Mutating a nanobody against dynein light chain

The target is dynein light chain from Eucestoda: MNRKDSGSDSDSGMKVNVRSSDMPEAQQKEAAKVIAEALSIHTKETQVAKTIKSHFDEKYGRAWHCIVGKHFAGYVTHEQNTFMHAHIGNVSVMLFKTSS

The starting nanobody, numbered sequentially along its chain: QVQLVETGGGLVQTGGSLRLSCKASGRTSSIGITGWFRQAPGKERDFVAKITSSGGSTTYADSVKGRFTISRDNASNMVYLLMNNLKPEDTAVYYCAALDIDIDNTYSPSYYDYWGQGTQVTVSS

In silico complex, binder last:
């Protein structure tokens, strides 16, 4: 998503396609909402990633990591029940926690 | 917030049909997914069908595939569940539920934030 001004995009809301996750259902829903909101506010991928990471650090403690981009691969070690990889349109978001 | 009201329940013979309606009011533009669940006496609420607000993608529980059809009318904020070829095991209270994000794999009631009061469907043998 490359705009914040609600231009000609015809989607009535963001669809979050969960590609892979070990989060409990409630946390997946929270993560999806946080991701969708960050993408609606920011056009820069680094600001999207920072917003998502900061939310999770504040709520659940450090250290969360977030990668945002249109084309990447990732292979990470993470704490149990903290990983989510999702697609929103052509944007991919990977979110997970490691020990601080 | 969002309020949901179900109508259309009732008594019907085996093999019969019913159409349930779910009227949404309030902040309806925030709804990403609307689903139908059912609860038979002494059982947990089980997933029946869901429809996305964007694109109209539908998903059904295996036990109702080919018999039930979920549909929506965005202009009226209505979601429908057409139930054909009803069986006694379909007897339950049917609930409409809504979730304010379009996320896949939302089969558990715990995903859904808003619920209607339910409407009884009784299928007589």
């Amino acid at each position: 998503m490359n705009r914040k001004d609600s231009g000609s995009d015809s989607d009535s809301g963001m669809k979050v396609n969960v590609r892979s996750s070990d989060m409990p259902e409630a946390q997946q829903k929270e993560a999806a909402k946080v991701i969708a909101e960050a993408l609606s506010i920011h056009t820069k991928e680094t600001q999207v990633a920072k917003t998502i990471k900061s939310h999770f650090d504040e709520k659940y403690g450090r250290a969360w990591h977030c990668i945002v981009g249109k084309h990447f691969a990732g292979y990470v070690t993470h704490e149990q029940n903290t990983f989510m990889h999702a697609h929103i349109g052509n944007v991919s978001v990977m979110l997970f926690k490691t020990s601080s | 917030q969002v309020q949901l009201v179900e109508t259309g329940g009732g008594l019907v013979q085996t093999g019969g049909s019913l159409r349930l309606s779910c009227k949404a009011s309030g902040r309806t533009s925030s709804i990403g997914i609307t689903g139908w669940f059912r609860q038979a006496p002494g059982k947990e609420r089980d997933f029946v069908a869901k429809i996305t607000s964007s694109g109209g993608s539908t998903t059904y529980a295996d036990s109702v595939k080919g018999r039930f059809t979920i549909s929506r009318d965005n202009a009226s904020n209505m979601v429908y569940l057409l139930m054909n070829n009803l069986k006694p095991e379909d007897t339950a209270v049917y609930y409409c539920a809504a979730l304010d994000i379009d996320i896949d794999n939302t089969y558990s009631p715990s995903y859904y934030d808003y619920w209607g009061q339910g409407t009884q469907v009784t299928v007589s043998s």

All structures here, and every rise or fall in binding, are computed predictions that no experiment has checked.

1. Q: What does D104Y, in the binder's CDR3 loop, do to the starting design?

A: It is expected to reduce affinity, so the start remains the working design. Binder D104 rests against target N17 and hydrogen-bonds to the backbones of V16 and V18. With tyrosine, the binder cannot be placed reliably. The ring may be too bulky for this close approach, but there are no new contacts to confirm that.

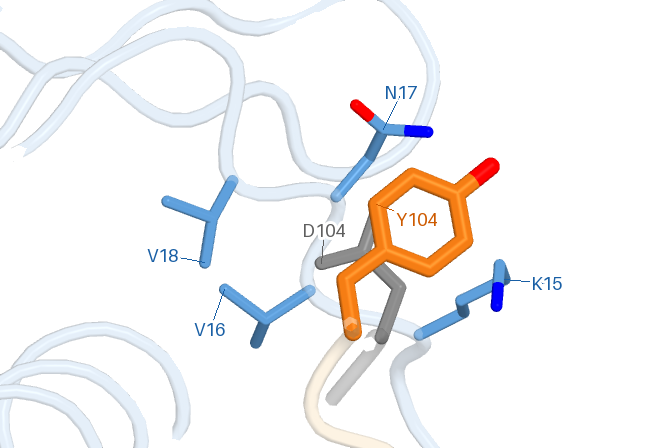
D104Y laid onto the earlier pose, with the old side chain in gray, the new one in orange and target K15, V16, N17 and V18 in blue. These views use one predicted model apiece and draw its polar contacts as dashes; the discussion ignores those that don't recur across predictions.

2. Q: How does Y111H, further along CDR3, fare?

A: The predicted affinity falls, and the mutation is dropped. Binder Y111 lies against target E25 and K29 and has a backbone hydrogen bond to K29. The histidine design has no dependable docked structure, so it is only an inference that a smaller, more polar ring covers this helix less well.

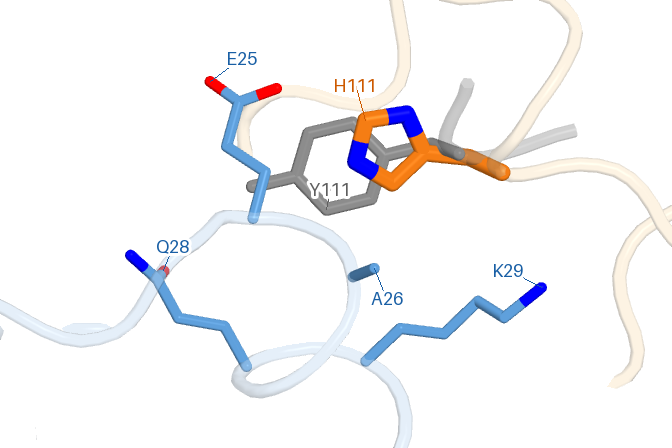
Y111H beside target E25, A26, Q28 and K29.

3. Q: What happens when I103L exchanges one CDR3 side chain for its isomer?

A: This is expected to enhance affinity greatly, and L103 enters the working design. Binder I103 touches target V16, V18 and A32, whereas leucine touches only V16 and A32. Binder Y111 also loses its packing against target K29. These losses do not explain the gain, though leucine, which branches further from the backbone, may sit in this hydrophobic patch with less strain.

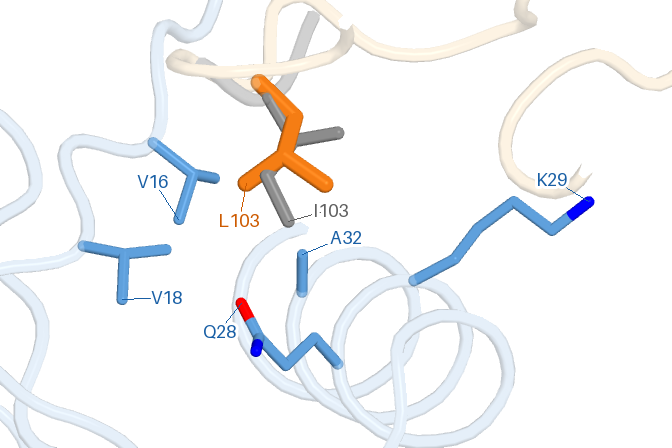
I103L among target V16, V18, Q28, K29 and A32.

4. Q: What comes of adding a positive charge to CDR3 with S108R?

A: The mutation is expected to reduce affinity and is not kept. Binder S108 hydrogen-bonds to target E25, while arginine lies against that glutamate and forms a salt bridge. The pairing looks attractive, but may not repay the cost of desolvating and immobilizing a long, charged side chain.

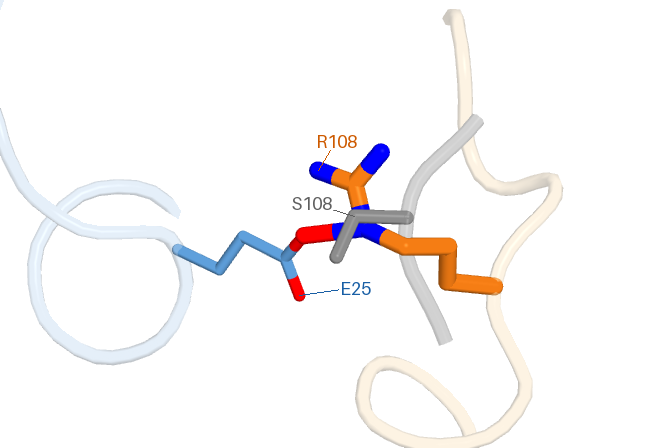
S108R next to target E25.

5. Q: How does the CDR3 pair S108T/Y111F compare with the working design?

A: Enhanced affinity is expected, and both mutations carry forward. Binder T108 keeps the hydrogen bond to target E25 and adds packing against it, plausibly through its extra methyl group. Binder F111 retains the tyrosine's contact with target E25 and its backbone hydrogen bond to K29. This design alone cannot divide the credit between the two.

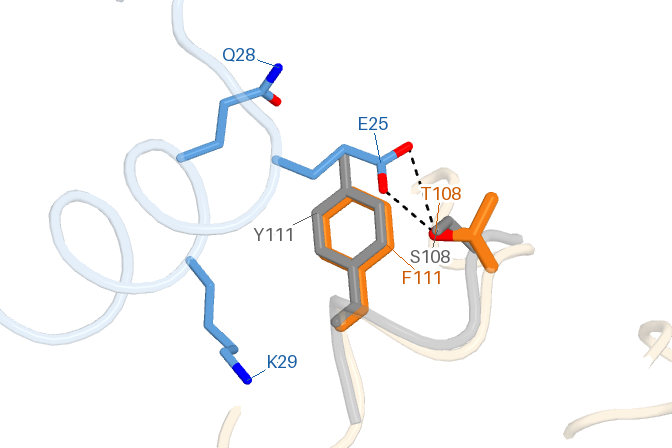
S108T/Y111F with target E25, Q28 and K29.

6. Q: What is the effect of shortening a CDR3 side chain with I101V?

A: It is expected to reduce affinity, so isoleucine stays. Binder I101 spans target V16 and the helix residues A32 and K33. Valine, one carbon smaller, still meets the helix but no longer reaches V16, which suggests that bridging the two surfaces matters.

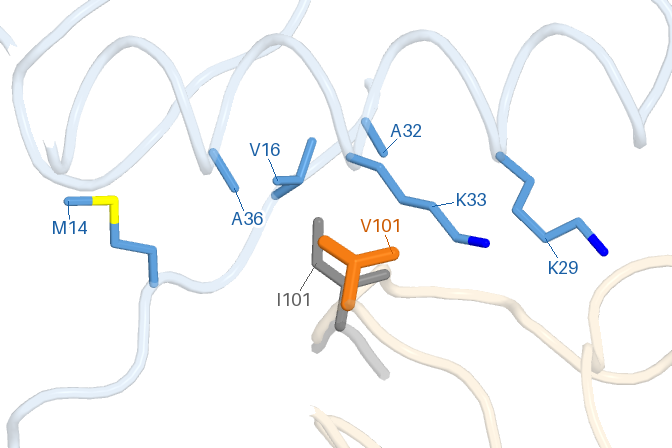
I101V near target M14, V16, A32, K33 and A36.

7. Q: What follows from making D104I/F111N together in CDR3?

A: A large reduction in affinity is expected, and neither mutation is kept. Binder I104 gives up the aspartate's hydrogen bonds to target V16, N17 and V18, instead touching V18 and S20 and making a backbone hydrogen bond to Q28. Binder N111 replaces ring packing on target E25 with a hydrogen bond and keeps the backbone bond to K29.

The binder also moves. Its S29, S53 and D102 gain hydrogen bonds to target D11, K15 and V18, respectively, but its L99 leaves target K29 and its D102 loses both packing and a salt bridge with target K15. The new bonds apparently fail to compensate, and neither mutation can be blamed alone.

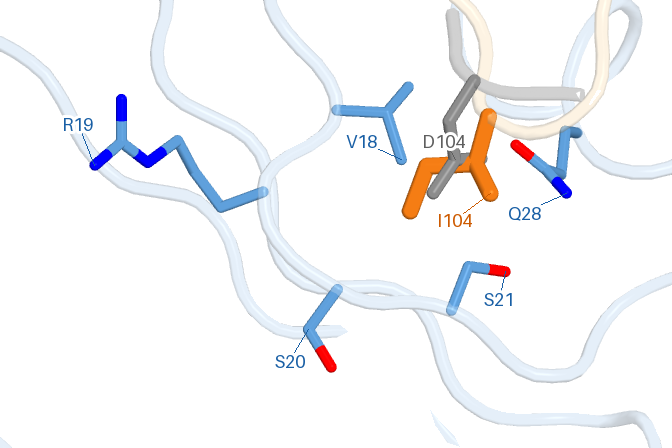
D104I, with the old binder laid onto the new pose, near target V18, R19, S20, S21 and Q28.

8. Q: How does the binder respond to L99Q, near the start of CDR3?

A: This is expected to reduce affinity sharply, and leucine is retained. Binder L99 leans on target K29, whose long hydrocarbon stem offers a nonpolar surface despite its charged tip. Glutamine may suit that surface poorly, although the modelled complex is too uncertain to show what it does.

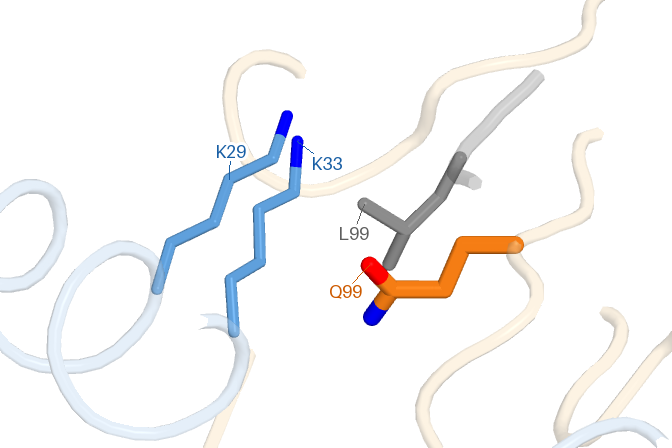
L99Q beside target K29 and K33.

9. Q: What does turning an acid into an amide with D104N do?

A: The change is expected to enhance affinity, and N104 joins the working design. Like aspartate, this CDR3 asparagine pairs its backbone with target V16, touches and hydrogen-bonds to N17, and bonds to the backbone of V18. The binder shifts, and N104 now packs against target V18 too. A neutral amide is probably easier to bury here, and it can donate hydrogen bonds as well as accept them.

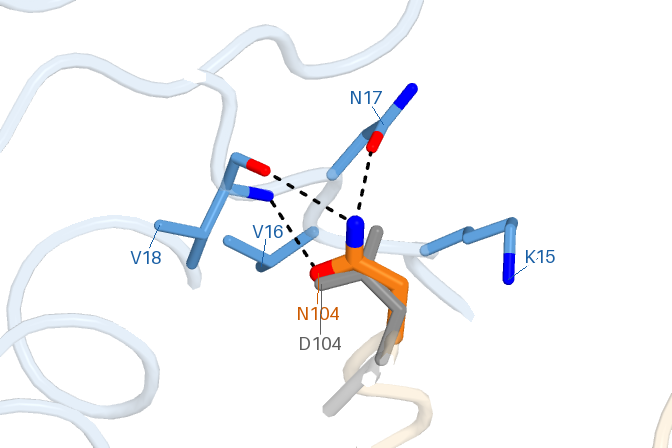
D104N along target K15, V16, N17 and V18.

10. Q: What about S57R, in the binder's CDR2?

A: Affinity is expected to stay about the same, and the working design keeps serine. Binder S57 has no lasting contact with the target. In a shifted pose, arginine comes near target K15, another positive charge, and so finds no complementary partner.

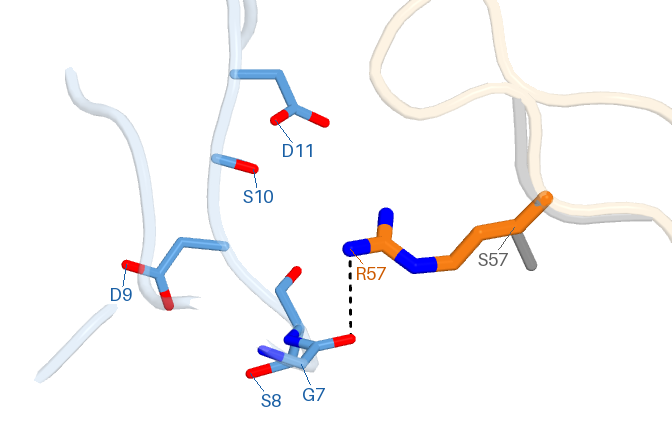
S57R, with the old binder laid onto the new pose, and target G7, S8, D9, S10 and D11.

11. Q: What happens if F111Y puts the original tyrosine back into CDR3?

A: The reversal is expected to reduce affinity, so F111 stays. The binder moves, yet either ring lies against target E25 with a backbone hydrogen bond to K29, so the contacts leave the difference unexplained. The comparison does isolate the hydroxyl, which the prediction disfavors in this background.

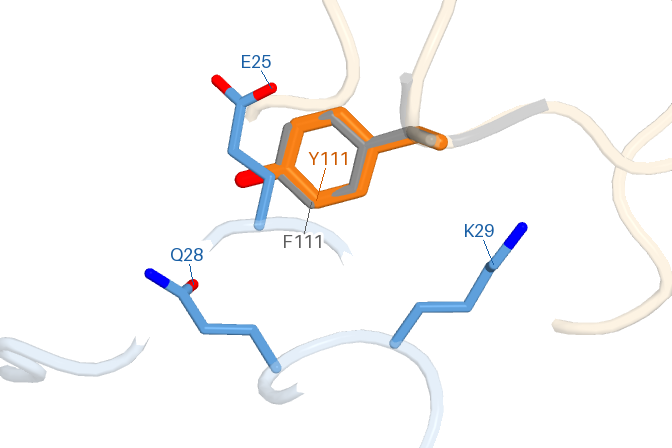
F111Y with target E25, Q28 and K29.

12. Q: How does I101V fare now that the binder carries N104?

A: Reduced affinity is again expected, and valine is set aside. The pose changes, and binder V101 holds on to target A32 and K33 while losing V16. Seeing the same loss in two backgrounds strengthens the inference that this position needs enough reach.

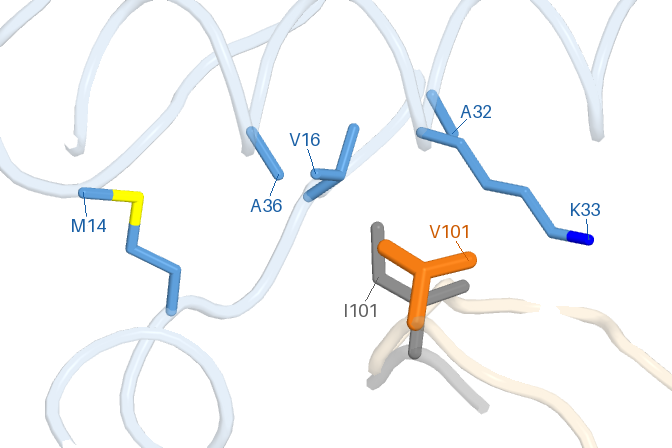
I101V among target M14, V16, A32, K33 and A36.

13. Q: What does the CDR3 mutation D102Y bring?

A: It is expected to reduce affinity by a wide margin and is discarded. Both residues lie against target K15 and share a backbone hydrogen bond with V16, but tyrosine cannot make the aspartate's salt bridge to K15, and the binder is displaced. Losing the negative charge is a likely cause, though the added bulk may contribute.

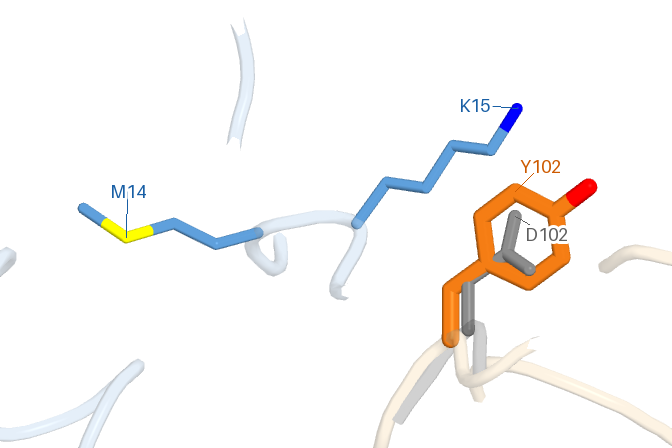
D102Y, with the old binder laid onto the new pose, beside target M14 and K15.

14. Q: Where does S110V, also in CDR3, lead?

A: Valine is expected to enhance affinity and becomes part of the working design. Binder S110 offers a hydrogen bond to target E25. With the binder repositioned, V110 instead nestles against target E25 and A26 and makes a backbone hydrogen bond to K29. Covering this helix surface may be worth more than a serine bond that water can readily replace.

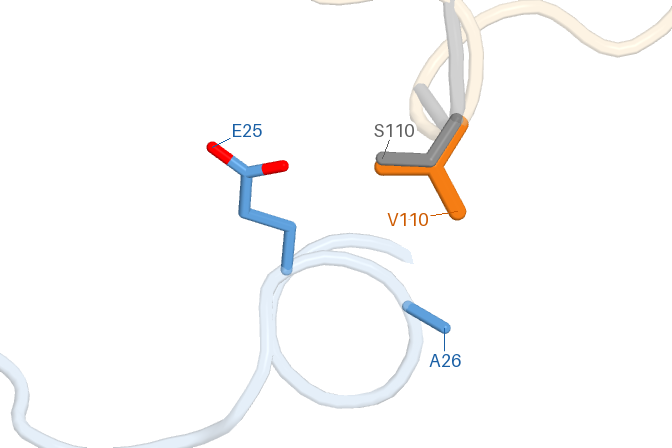
S110V, with the old binder laid onto the new pose, next to target E25 and A26.

15. Q: How does an aromatic ring, introduced into CDR3 by L99F, affect the design?

A: A reduction in affinity is expected, so leucine remains. Binder F99 keeps the contact with target K29 and extends to K33. Meanwhile, binder F111 gains packing against target K29 but loses its backbone hydrogen bond there. The larger side chain may disturb the fit around this lysine.

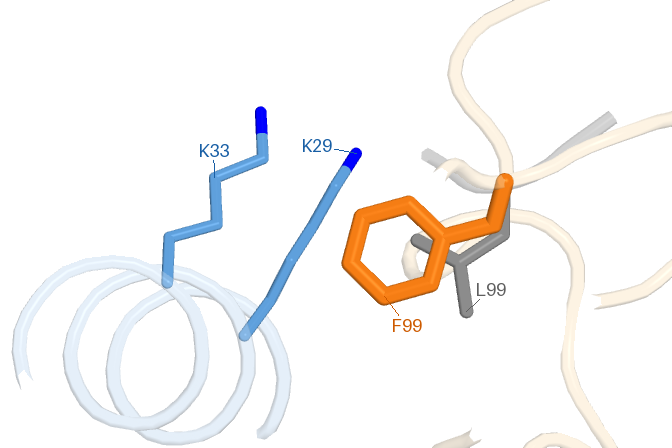
L99F near target K29 and K33.

16. Q: What is the result of N104V in CDR3?

A: It is expected to reduce affinity and is not carried forward. In an altered pose, binder V104 touches target K15 and N17 and keeps the backbone pairing with V16. It loses the hydrogen bonds to target N17 and V18, along with the packing on V18. This strand seems to prefer a compact polar partner.

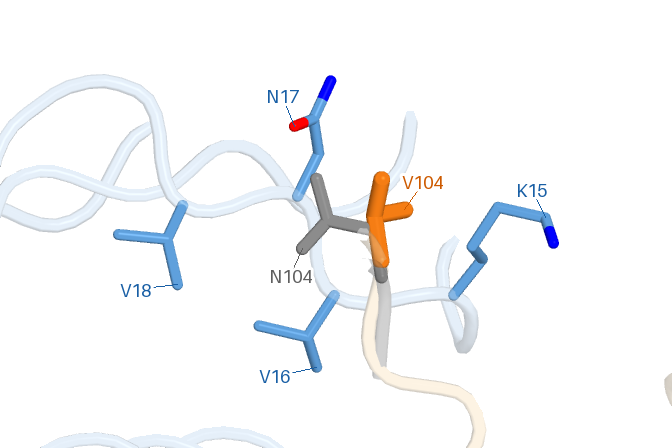
N104V along target K15, V16, N17 and V18.

17. Q: How does the double CDR3 mutation L99T/I101L turn out?

A: Together they are expected to reduce affinity greatly, and both are dropped. Binder T99 loses the leucine's hold on target K29 and finds no stable replacement, while binder L101 touches target A32 and K33 but misses V16. Binder F111 also trades its backbone hydrogen bond to target K29 for packing. Either mutation, or both, could be responsible.

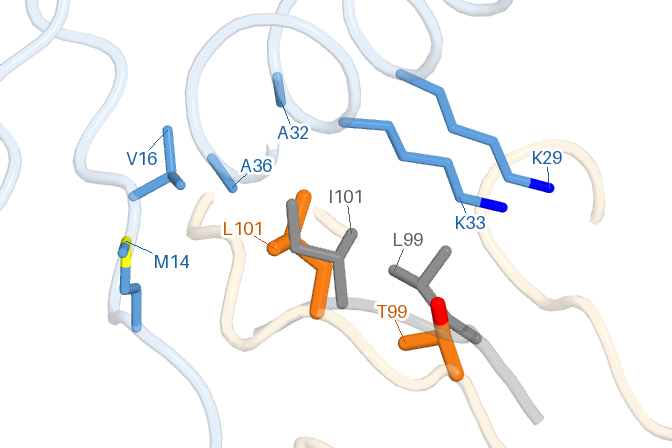
L99T/I101L with target V16, K29, A32 and K33.

18. Q: What does I101M, with its unbranched side chain, do in CDR3?

A: It is expected to leave affinity roughly unchanged, and the working design keeps isoleucine. Binder M101 reaches the same target residues, V16, A32 and K33, consistent with the idea that spanning them is what counts. As the pose adjusts, binder F111 takes over from L99 in packing against target K29.

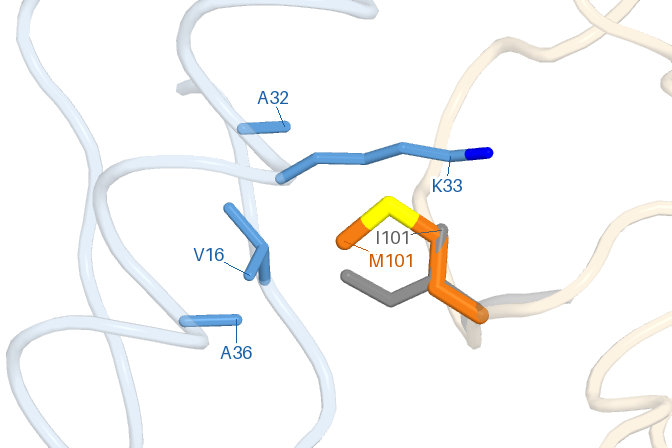
I101M, with the old binder laid onto the new pose, among target V16, A32, K33 and A36.

The best design overall is design 14, which carries I103L/D104N/S108T/S110V/Y111F. Its interface is modelled with confidence, and its mutations together are expected to enhance affinity greatly over the start.

Its sequence is: QVQLVETGGGLVQTGGSLRLSCKASGRTSSIGITGWFRQAPGKERDFVAKITSSGGSTTYADSVKGRFTISRDNASNMVYLLMNNLKPEDTAVYYCAALDIDLNNTYTPVFYDYWGQGTQVTVSS

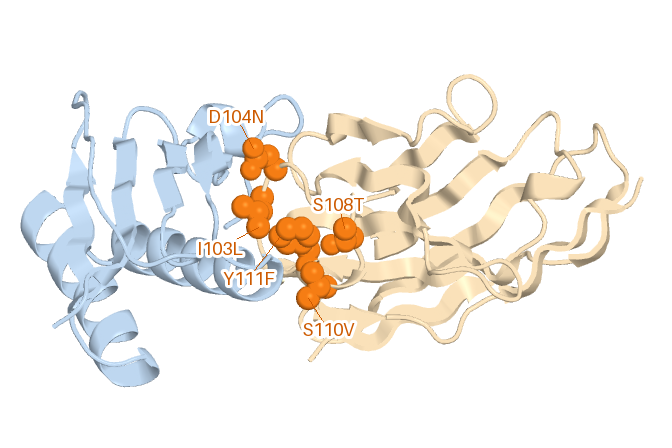
The final complex, with the target in pale blue, the binder in pale orange and the side chains that differ from the start as orange spheres.

For this target, the predictions favor a CDR3 that runs along target K15 to V18 while covering the helix from E25 to K33. On the first surface, binder positions 102 and 104 both pair their backbones with target V16. Aspartate is preferred over tyrosine at 102, beside target K15, although its salt bridge is absent from the final model. Asparagine is preferred at 104, where it hydrogen-bonds to target N17 and V18. Between the two surfaces, the models favor hydrophobic binder residues: leucine at 103, and isoleucine or methionine at 101 to reach from the helix to target V16.

Along the helix, the favored binder residues are L99 against target K29, and T108, V110 and F111 around target E25. Although these target residues are charged, they appear to reward close packing by largely nonpolar side chains. Binder D113 forms salt bridges with target K29 and K33 in both the starting and final models, but no mutation tests its importance.

In the binder, the predictions argue against glutamine or phenylalanine at 99, valine at 101, tyrosine at 102, tyrosine or valine at 104, arginine at 108, and histidine or tyrosine at 111. They also disfavor the pairs D104I/F111N and L99T/I101L. An added contact or salt bridge does not by itself raise predicted affinity, which seems to depend more on how well each side chain's shape and polarity fit its site.